The starting design was a 123-residue nanobody that had no well-defined position on its target, the bacterial large ribosomal subunit protein bL21. All the structures and binding outcomes described here were computational predictions, and none was measured.

The target sequence: MFAIIETGGKQYRVEEGLELKVDLLKIEAGEKLDIDSVLLVDKDGDTKIGAPFIEGAKVECEVLGHSRGKKVVVFHKLPKKDARKTQGHRQDYTSIKVKSITA

The starting nanobody: DVQLVESGGGLVQPGGSLRLSCAASGFTDGSLVEGWFRQAPGKEREFIGAINLRRGSPFYAISEKGRFTISRDNSKNTLYLQMNSLRPEDTAVYYCAKLEPVDTENGQWKWYWGQGTLVTVSS

Computed backbone of the complex, before any changes:
Amino acid sequence: MFAIIETGGKQYRVEEGLELKVDLLKIEAGEKLDIDSVLLVDKDGDTKIGAPFIEGAKVECEVLGHSRGKKVVVFHKLPKKDARKTQGHRQDYTSIKVKSITA
Amino acid sequence: DVQLVESGGGLVQPGGSLRLSCAASGFTDGSLVEGWFRQAPGKEREFIGAINLRRGSPFYAISEKGRFTISRDNSKNTLYLQMNSLRPEDTAVYYCAKLEPVDTENGQWKWYWGQGTLVTVSS
Repeated sequence: MFAIIETGGKQYRVEEGLELKVDLLKIEAGEKLDIDSVLLVDKDGDTKIGAPFIEGAKVECEVLGHSRGKKVVVFHKLPKKDARKTQGHRQDYTSIKVKSITA
Repeated sequence: DVQLVESGGGLVQPGGSLRLSCAASGFTDGSLVEGWFRQAPGKEREFIGAINLRRGSPFYAISEKGRFTISRDNSKNTLYLQMNSLRPEDTAVYYCAKLEPVDTENGQWKWYWGQGTLVTVSS
């Protein structure tokens, strides 16, 4: 059994027991997270699809923590005197563990 | 370049029938689901039905039972929607869609959409 969920404008395939990183959520580690934005649930080939979300479906998660990913530098040709104008884009993540999928 | 192209829309009288086609090109093997949605003016997009490509069988939203049939011609990579007993309430833009993996390393997937084909059912 797996589901396709949406969070942070991105879609993820999840199953019970999976740990994954998603875009940063403002939820403290150890807290419960219920994701109601469930686009698809598949159980052994029996597929349900939402428009866009399946009514009554949810994925229950636990927030494991937060982390910063690799710093993404938007590089362009810089004169020496403009080196401090380099913009860093950090991808911040929330690690979650999928506890259950309800469809 | 991935592309979905719907065709077969138009004006039809109540009680009539239409067959919509969705030609797919540029996709790699990996689709999970191909399906049909519609959006009436001022309403949210509504799921009609789809084919699970792993099993090859269609399934439908409960509200569309009995009037609509989904089929696929694998040799033409084309998805069909046969609509019968059409009603003014069926007036909408009809979209085909495919669910594809985008980033298997990070588990990301995406719905790809066609441009839509307008179906108008007028009394």

Residues are numbered sequentially along each chain, without an antibody numbering scheme. Each step made one mutation in the best design so far and was compared with that design.

The first step was G107N in CDR3, the nanobody's third binding loop. Without a reliable starting pose, the glycine had no contacts to assign. The mutant came out far ahead in the prediction and was carried forward. N107 formed a backbone-to-backbone hydrogen bond with R13, on a strand of the target. Replacing a flexible glycine may have helped the loop settle there.

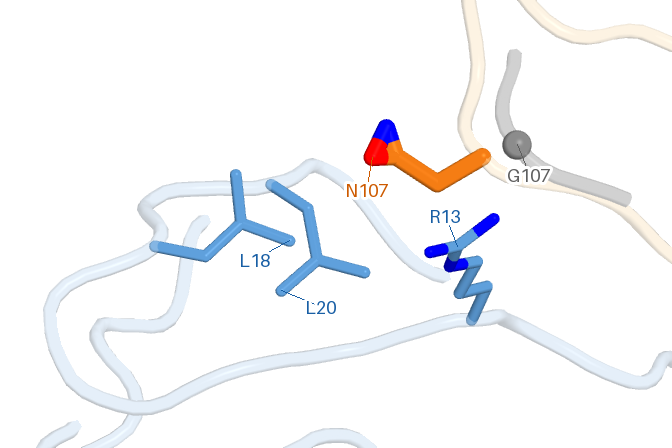
G107N near target R13, L18 and L20, with the old side chain in gray, the new one in orange and the target's residues in blue. Dashes in these pictures mark polar contacts in a single prediction; a bond that most other predictions lack is treated as absent in the text.

In CDR2, N52P replaced an asparagine that grazed the target's D42, G45 and T47. The prediction put it far behind, and N52 stayed. The nanobody could no longer be placed reliably. Proline restricts the backbone and removes its amide hydrogen, so it may have distorted the loop.

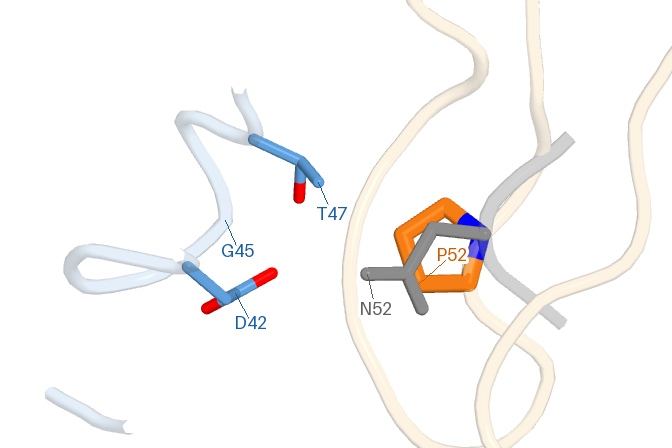
N52P beside the target's D42, G45 and T47.

R54G removed a CDR2 arginine that lay close to another positive charge, the target's R13. The result was about level, so R54 remained. Glycine made no lasting contact with the target. Either the repulsion mattered little, or added flexibility offset the benefit of relieving it.

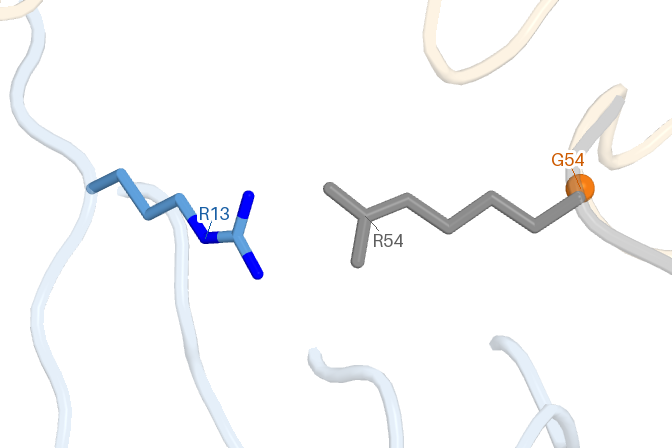
R54G and the target's R13.

Back in CDR3, W111F changed a tryptophan that rested against target L39 and I49 and made a backbone hydrogen bond to target Q11. This variant came out ahead and became the best design so far. Phenylalanine kept the bond and the L39 contact while exchanging I49 for the target's L40. The smaller ring probably fitted this hydrophobic patch more comfortably.

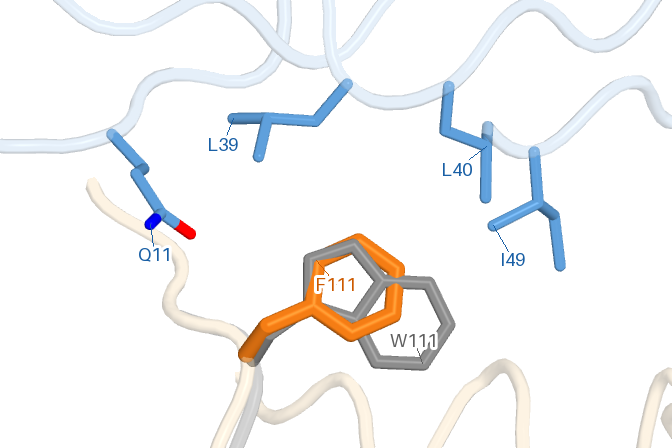
W111F among target Q11, L39, L40 and I49.

L99W enlarged a CDR3 leucine that sat against the target's I4. It fell far behind in the prediction and was dropped. Tryptophan reached target I4, L40 and I49, but the nanobody's F111 lost target L39 and L40, and its N107 lost a contact with target L20. The extra bulk seems to have displaced existing packing.

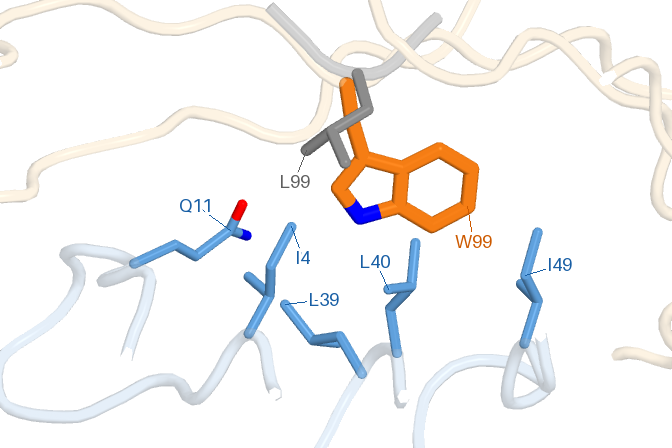
L99W with target I4, Q11, L39, L40 and I49.

Next, N107V replaced the CDR3 asparagine that bonded to the backbone of target R13 and leaned on target L20. Valine came out far behind, so N107 was retained. Both interactions survived, leaving the local contacts unable to explain the drop, although the nanobody's F111 lost target L40. Valine branches close to the backbone and may have shifted the loop.

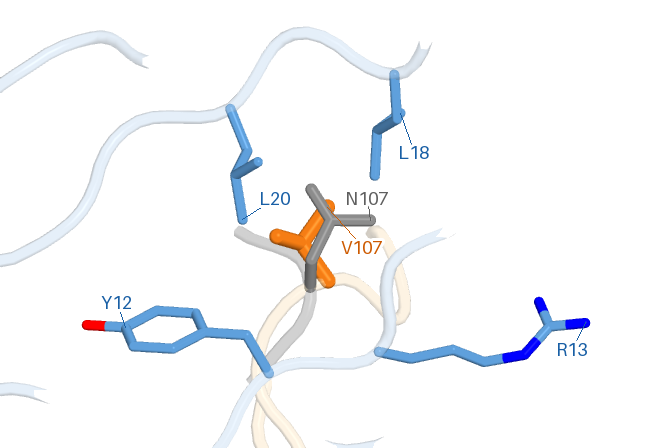
N107V near target Y12, R13, L18 and L20.

The CDR3 tryptophan changed by W109T lay against target I4 and R13 and paired its backbone with that of target Q11. The mutant landed behind in the prediction and was set aside. Threonine kept the backbone bond and the R13 contact but no longer reached I4, and the nanobody's F111 lost target L40. The large ring probably supplied nonpolar coverage that threonine could not.

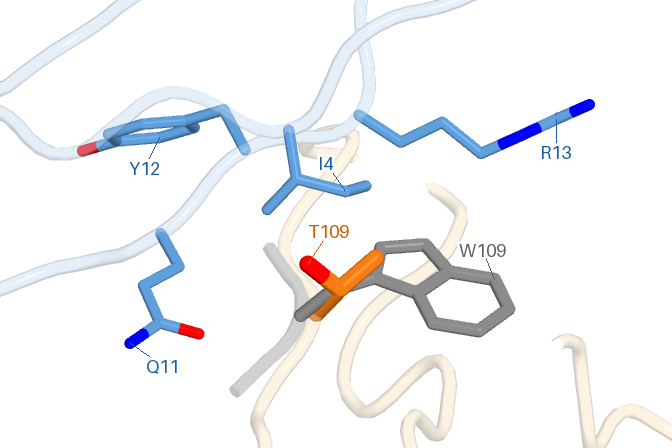
W109T alongside target I4, Q11, Y12 and R13.

N106Y put a ring on a CDR3 position that had only brushed the target's Y12 and K21. The prediction hardly moved, and N106 stayed. Tyrosine settled against target K21 and Y93, but these contacts, perhaps at the rim of the interface, brought no clear advantage.

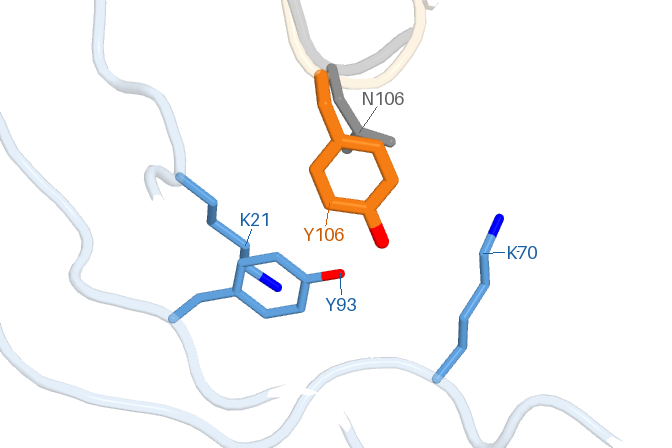
N106Y with the target's K21, K70 and Y93.

Q108E introduced a negative charge into CDR3, where glutamine had rested on target Y12. The two designs came out roughly even, and glutamine was kept. Glutamate lay against target K10 instead. Gaining an oppositely charged neighbor may simply have balanced losing the aromatic one.

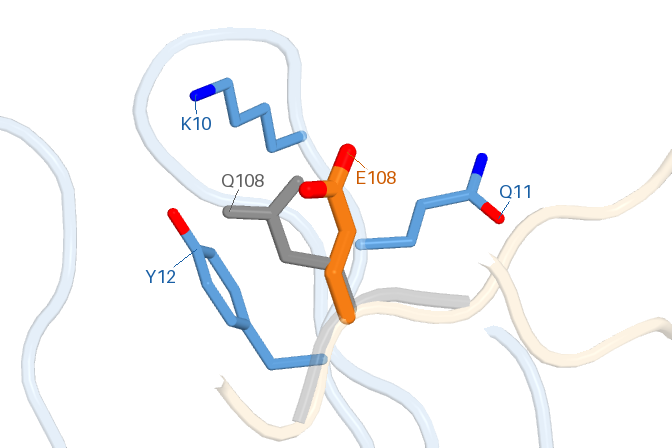
Q108E beside target K10, Q11 and Y12.

In CDR1, L32F replaced a leucine whose one partner was the target's F2. The mutation came out ahead in the prediction and joined G107N and W111F in the best design so far. Phenylalanine held on to F2 and also reached target L40 and D42. Its broad ring likely covered this surface more fully than leucine had.

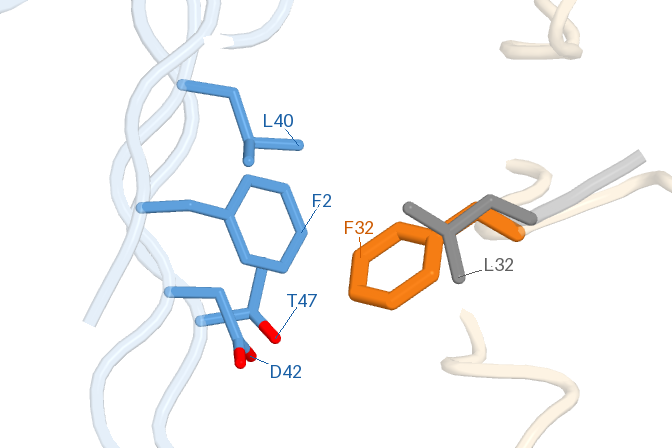
L32F among target F2, L40, D42 and T47.

Q108V exchanged the CDR3 glutamine lying on target Y12 for a small hydrophobic residue. It finished about level and was not adopted. Valine also touched Y12. Together with the glutamate result, this suggested a position fairly indifferent to side-chain chemistry.

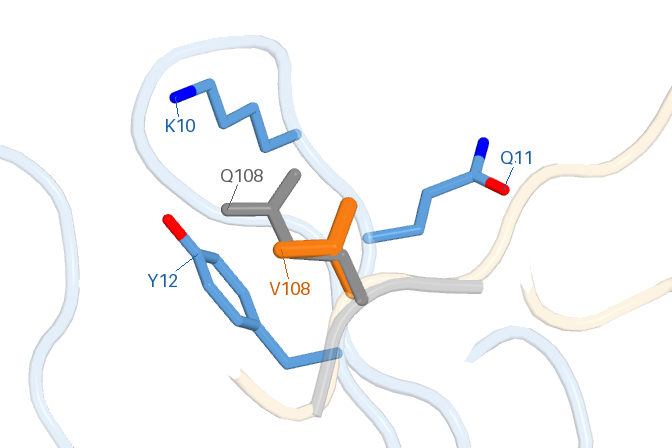
Q108V beside target K10, Q11 and Y12.

N107G restored the starting glycine in place of the asparagine that contacted target R13 and L20. The prediction placed it far behind, and asparagine stayed. Glycine still made the backbone bond to R13 but lost L20. Since valine had kept both and also trailed badly, asparagine may have supported a loop shape that neither substitute favored.

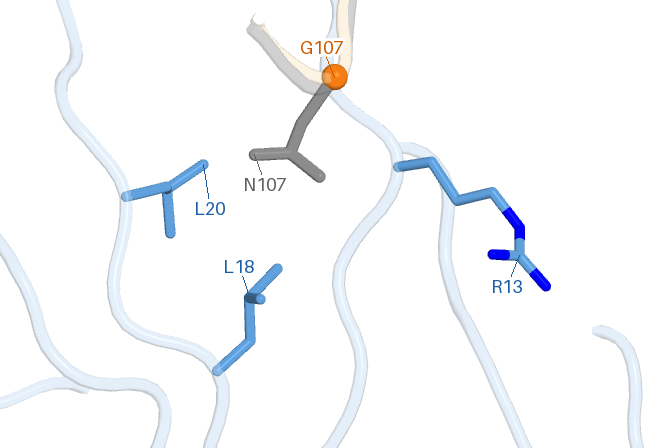
N107G near target R13, L18 and L20.

R55Y changed a CDR2 arginine that met a target loop, hydrogen bonding to the backbone of D44 and touching G45. The outcome was essentially a tie, leaving R55 in place. Tyrosine lay against both loop residues without that bond, while the nanobody's N52 gained a hydrogen bond to target D42. The changes may have cancelled out.

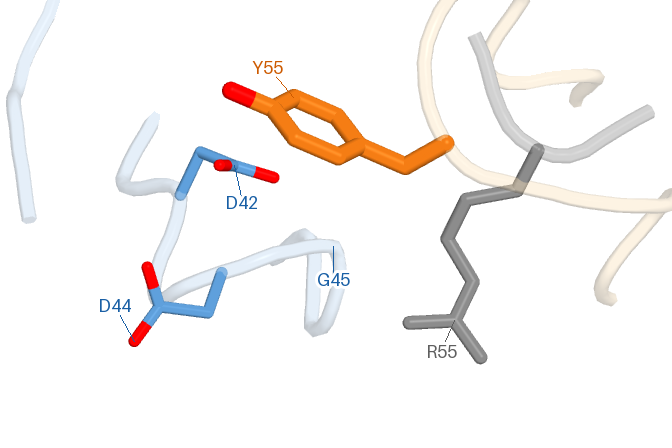
R55Y with target D42, D44 and G45.

N52Q lengthened the CDR2 asparagine, which in the best design so far hydrogen bonded to target T47. It came out neither ahead nor behind, and N52 was kept. Glutamine only skimmed target D42, G45 and T47. The bond thus appeared dispensable, consistent with proline's earlier penalty arising from the backbone.

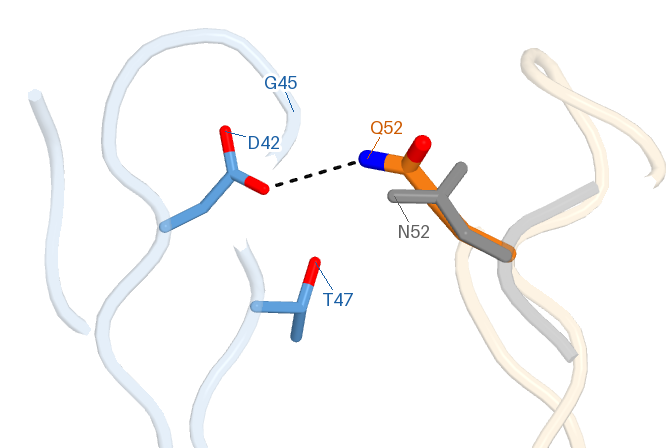
N52Q beside target D42, G45 and T47.

Also in CDR2, F59E put an acid where phenylalanine had covered target T47 and I49. This one came out far behind in the prediction and was discarded. Glutamate sat against the target's D46, another negative charge. The nanobody's F32 lost target L40 and D42, although its A50 picked up target I49 and its N52 bonded to D42. Repulsion and the loss of aromatic packing probably both contributed.

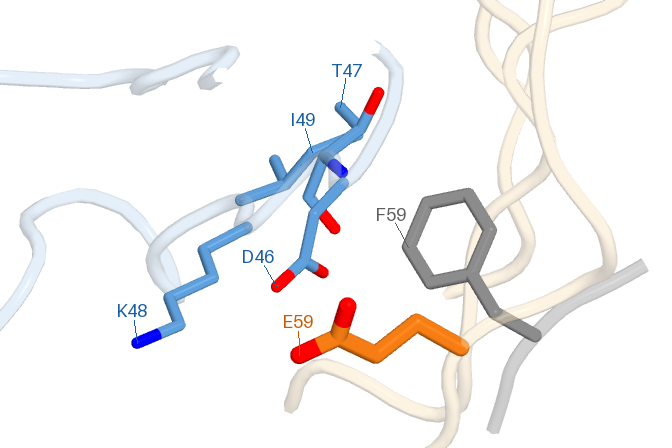
F59E among target D46, T47, K48 and I49.

N106F replaced the CDR3 asparagine that now made only glancing contact with target Y12. The prediction was little changed, so N106 remained. Like tyrosine, phenylalanine met target K21 and Y93, again suggesting that covering this patch added little.

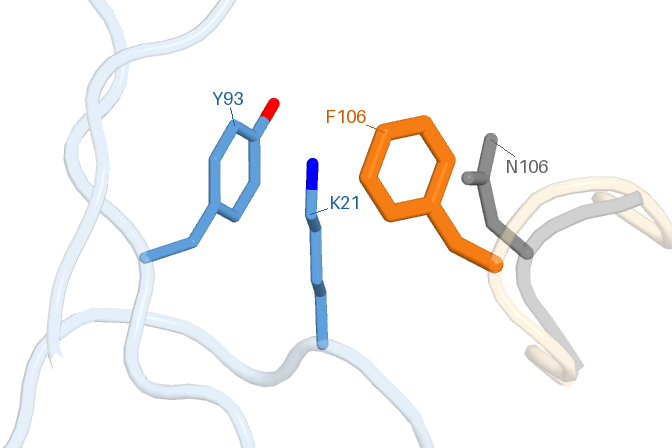
N106F with the target's K21 and Y93.

F32Y added a hydroxyl to the CDR1 ring that contacted target F2, L40 and D42. It drew about level, and phenylalanine stayed. Tyrosine kept F2 and D42 and hydrogen bonded to the latter, but lost L40. The nanobody's N52 also gained a bond to D42, while its R55 lost the one to target D44. The gains and losses apparently balanced.

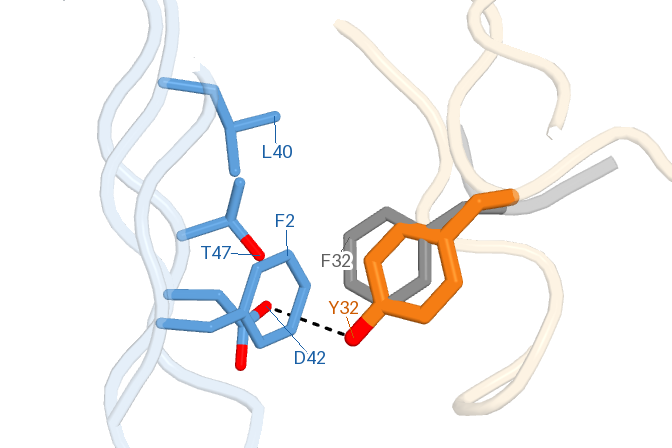
F32Y among target F2, L40, D42 and T47.

The best design overall carried L32F, G107N and W111F. It came out far ahead of the start in the prediction, with a confidently modelled interface.

Its sequence: DVQLVESGGGLVQPGGSLRLSCAASGFTDGSFVEGWFRQAPGKEREFIGAINLRRGSPFYAISEKGRFTISRDNSKNTLYLQMNSLRPEDTAVYYCAKLEPVDTENNQWKFYWGQGTLVTVSS

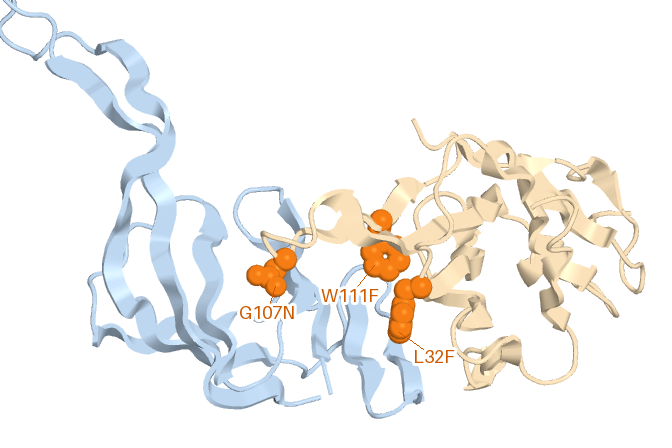
The whole final complex, with the target in pale blue, the nanobody in pale orange and the side chains that differ from the start as orange spheres.

Against this target, the predictions favored a CDR3 that ran along a strand, with the backbone of nanobody positions 107, 109 and 111 hydrogen bonded to target R13 and Q11. Side chains mattered even when such bonds survived. Asparagine was preferred at 107, beside target L20, tryptophan at 109, across target I4 and R13, and phenylalanine at 111, against target L39.

They also favored well-fitted hydrophobic packing nearby: an aromatic ring at nanobody position 32 for target F2, a modestly sized leucine at 99 for target I4, and phenylalanine at 59 for target T47 and I49. The nanobody's V33 and framework residues F37 and F47 also surrounded I49, though they were never varied. Nanobody positions 54, 55, 106 and 108 tolerated the substitutions tried without benefiting from them.

The choices the predictions argued against in the binder were proline at 52, an acid at 59, a bulky tryptophan at 99, glycine or valine at 107, and a side chain as small as threonine at 109. Extra contacts alone did not put a design ahead, so each new one is best weighed against the packing it displaces.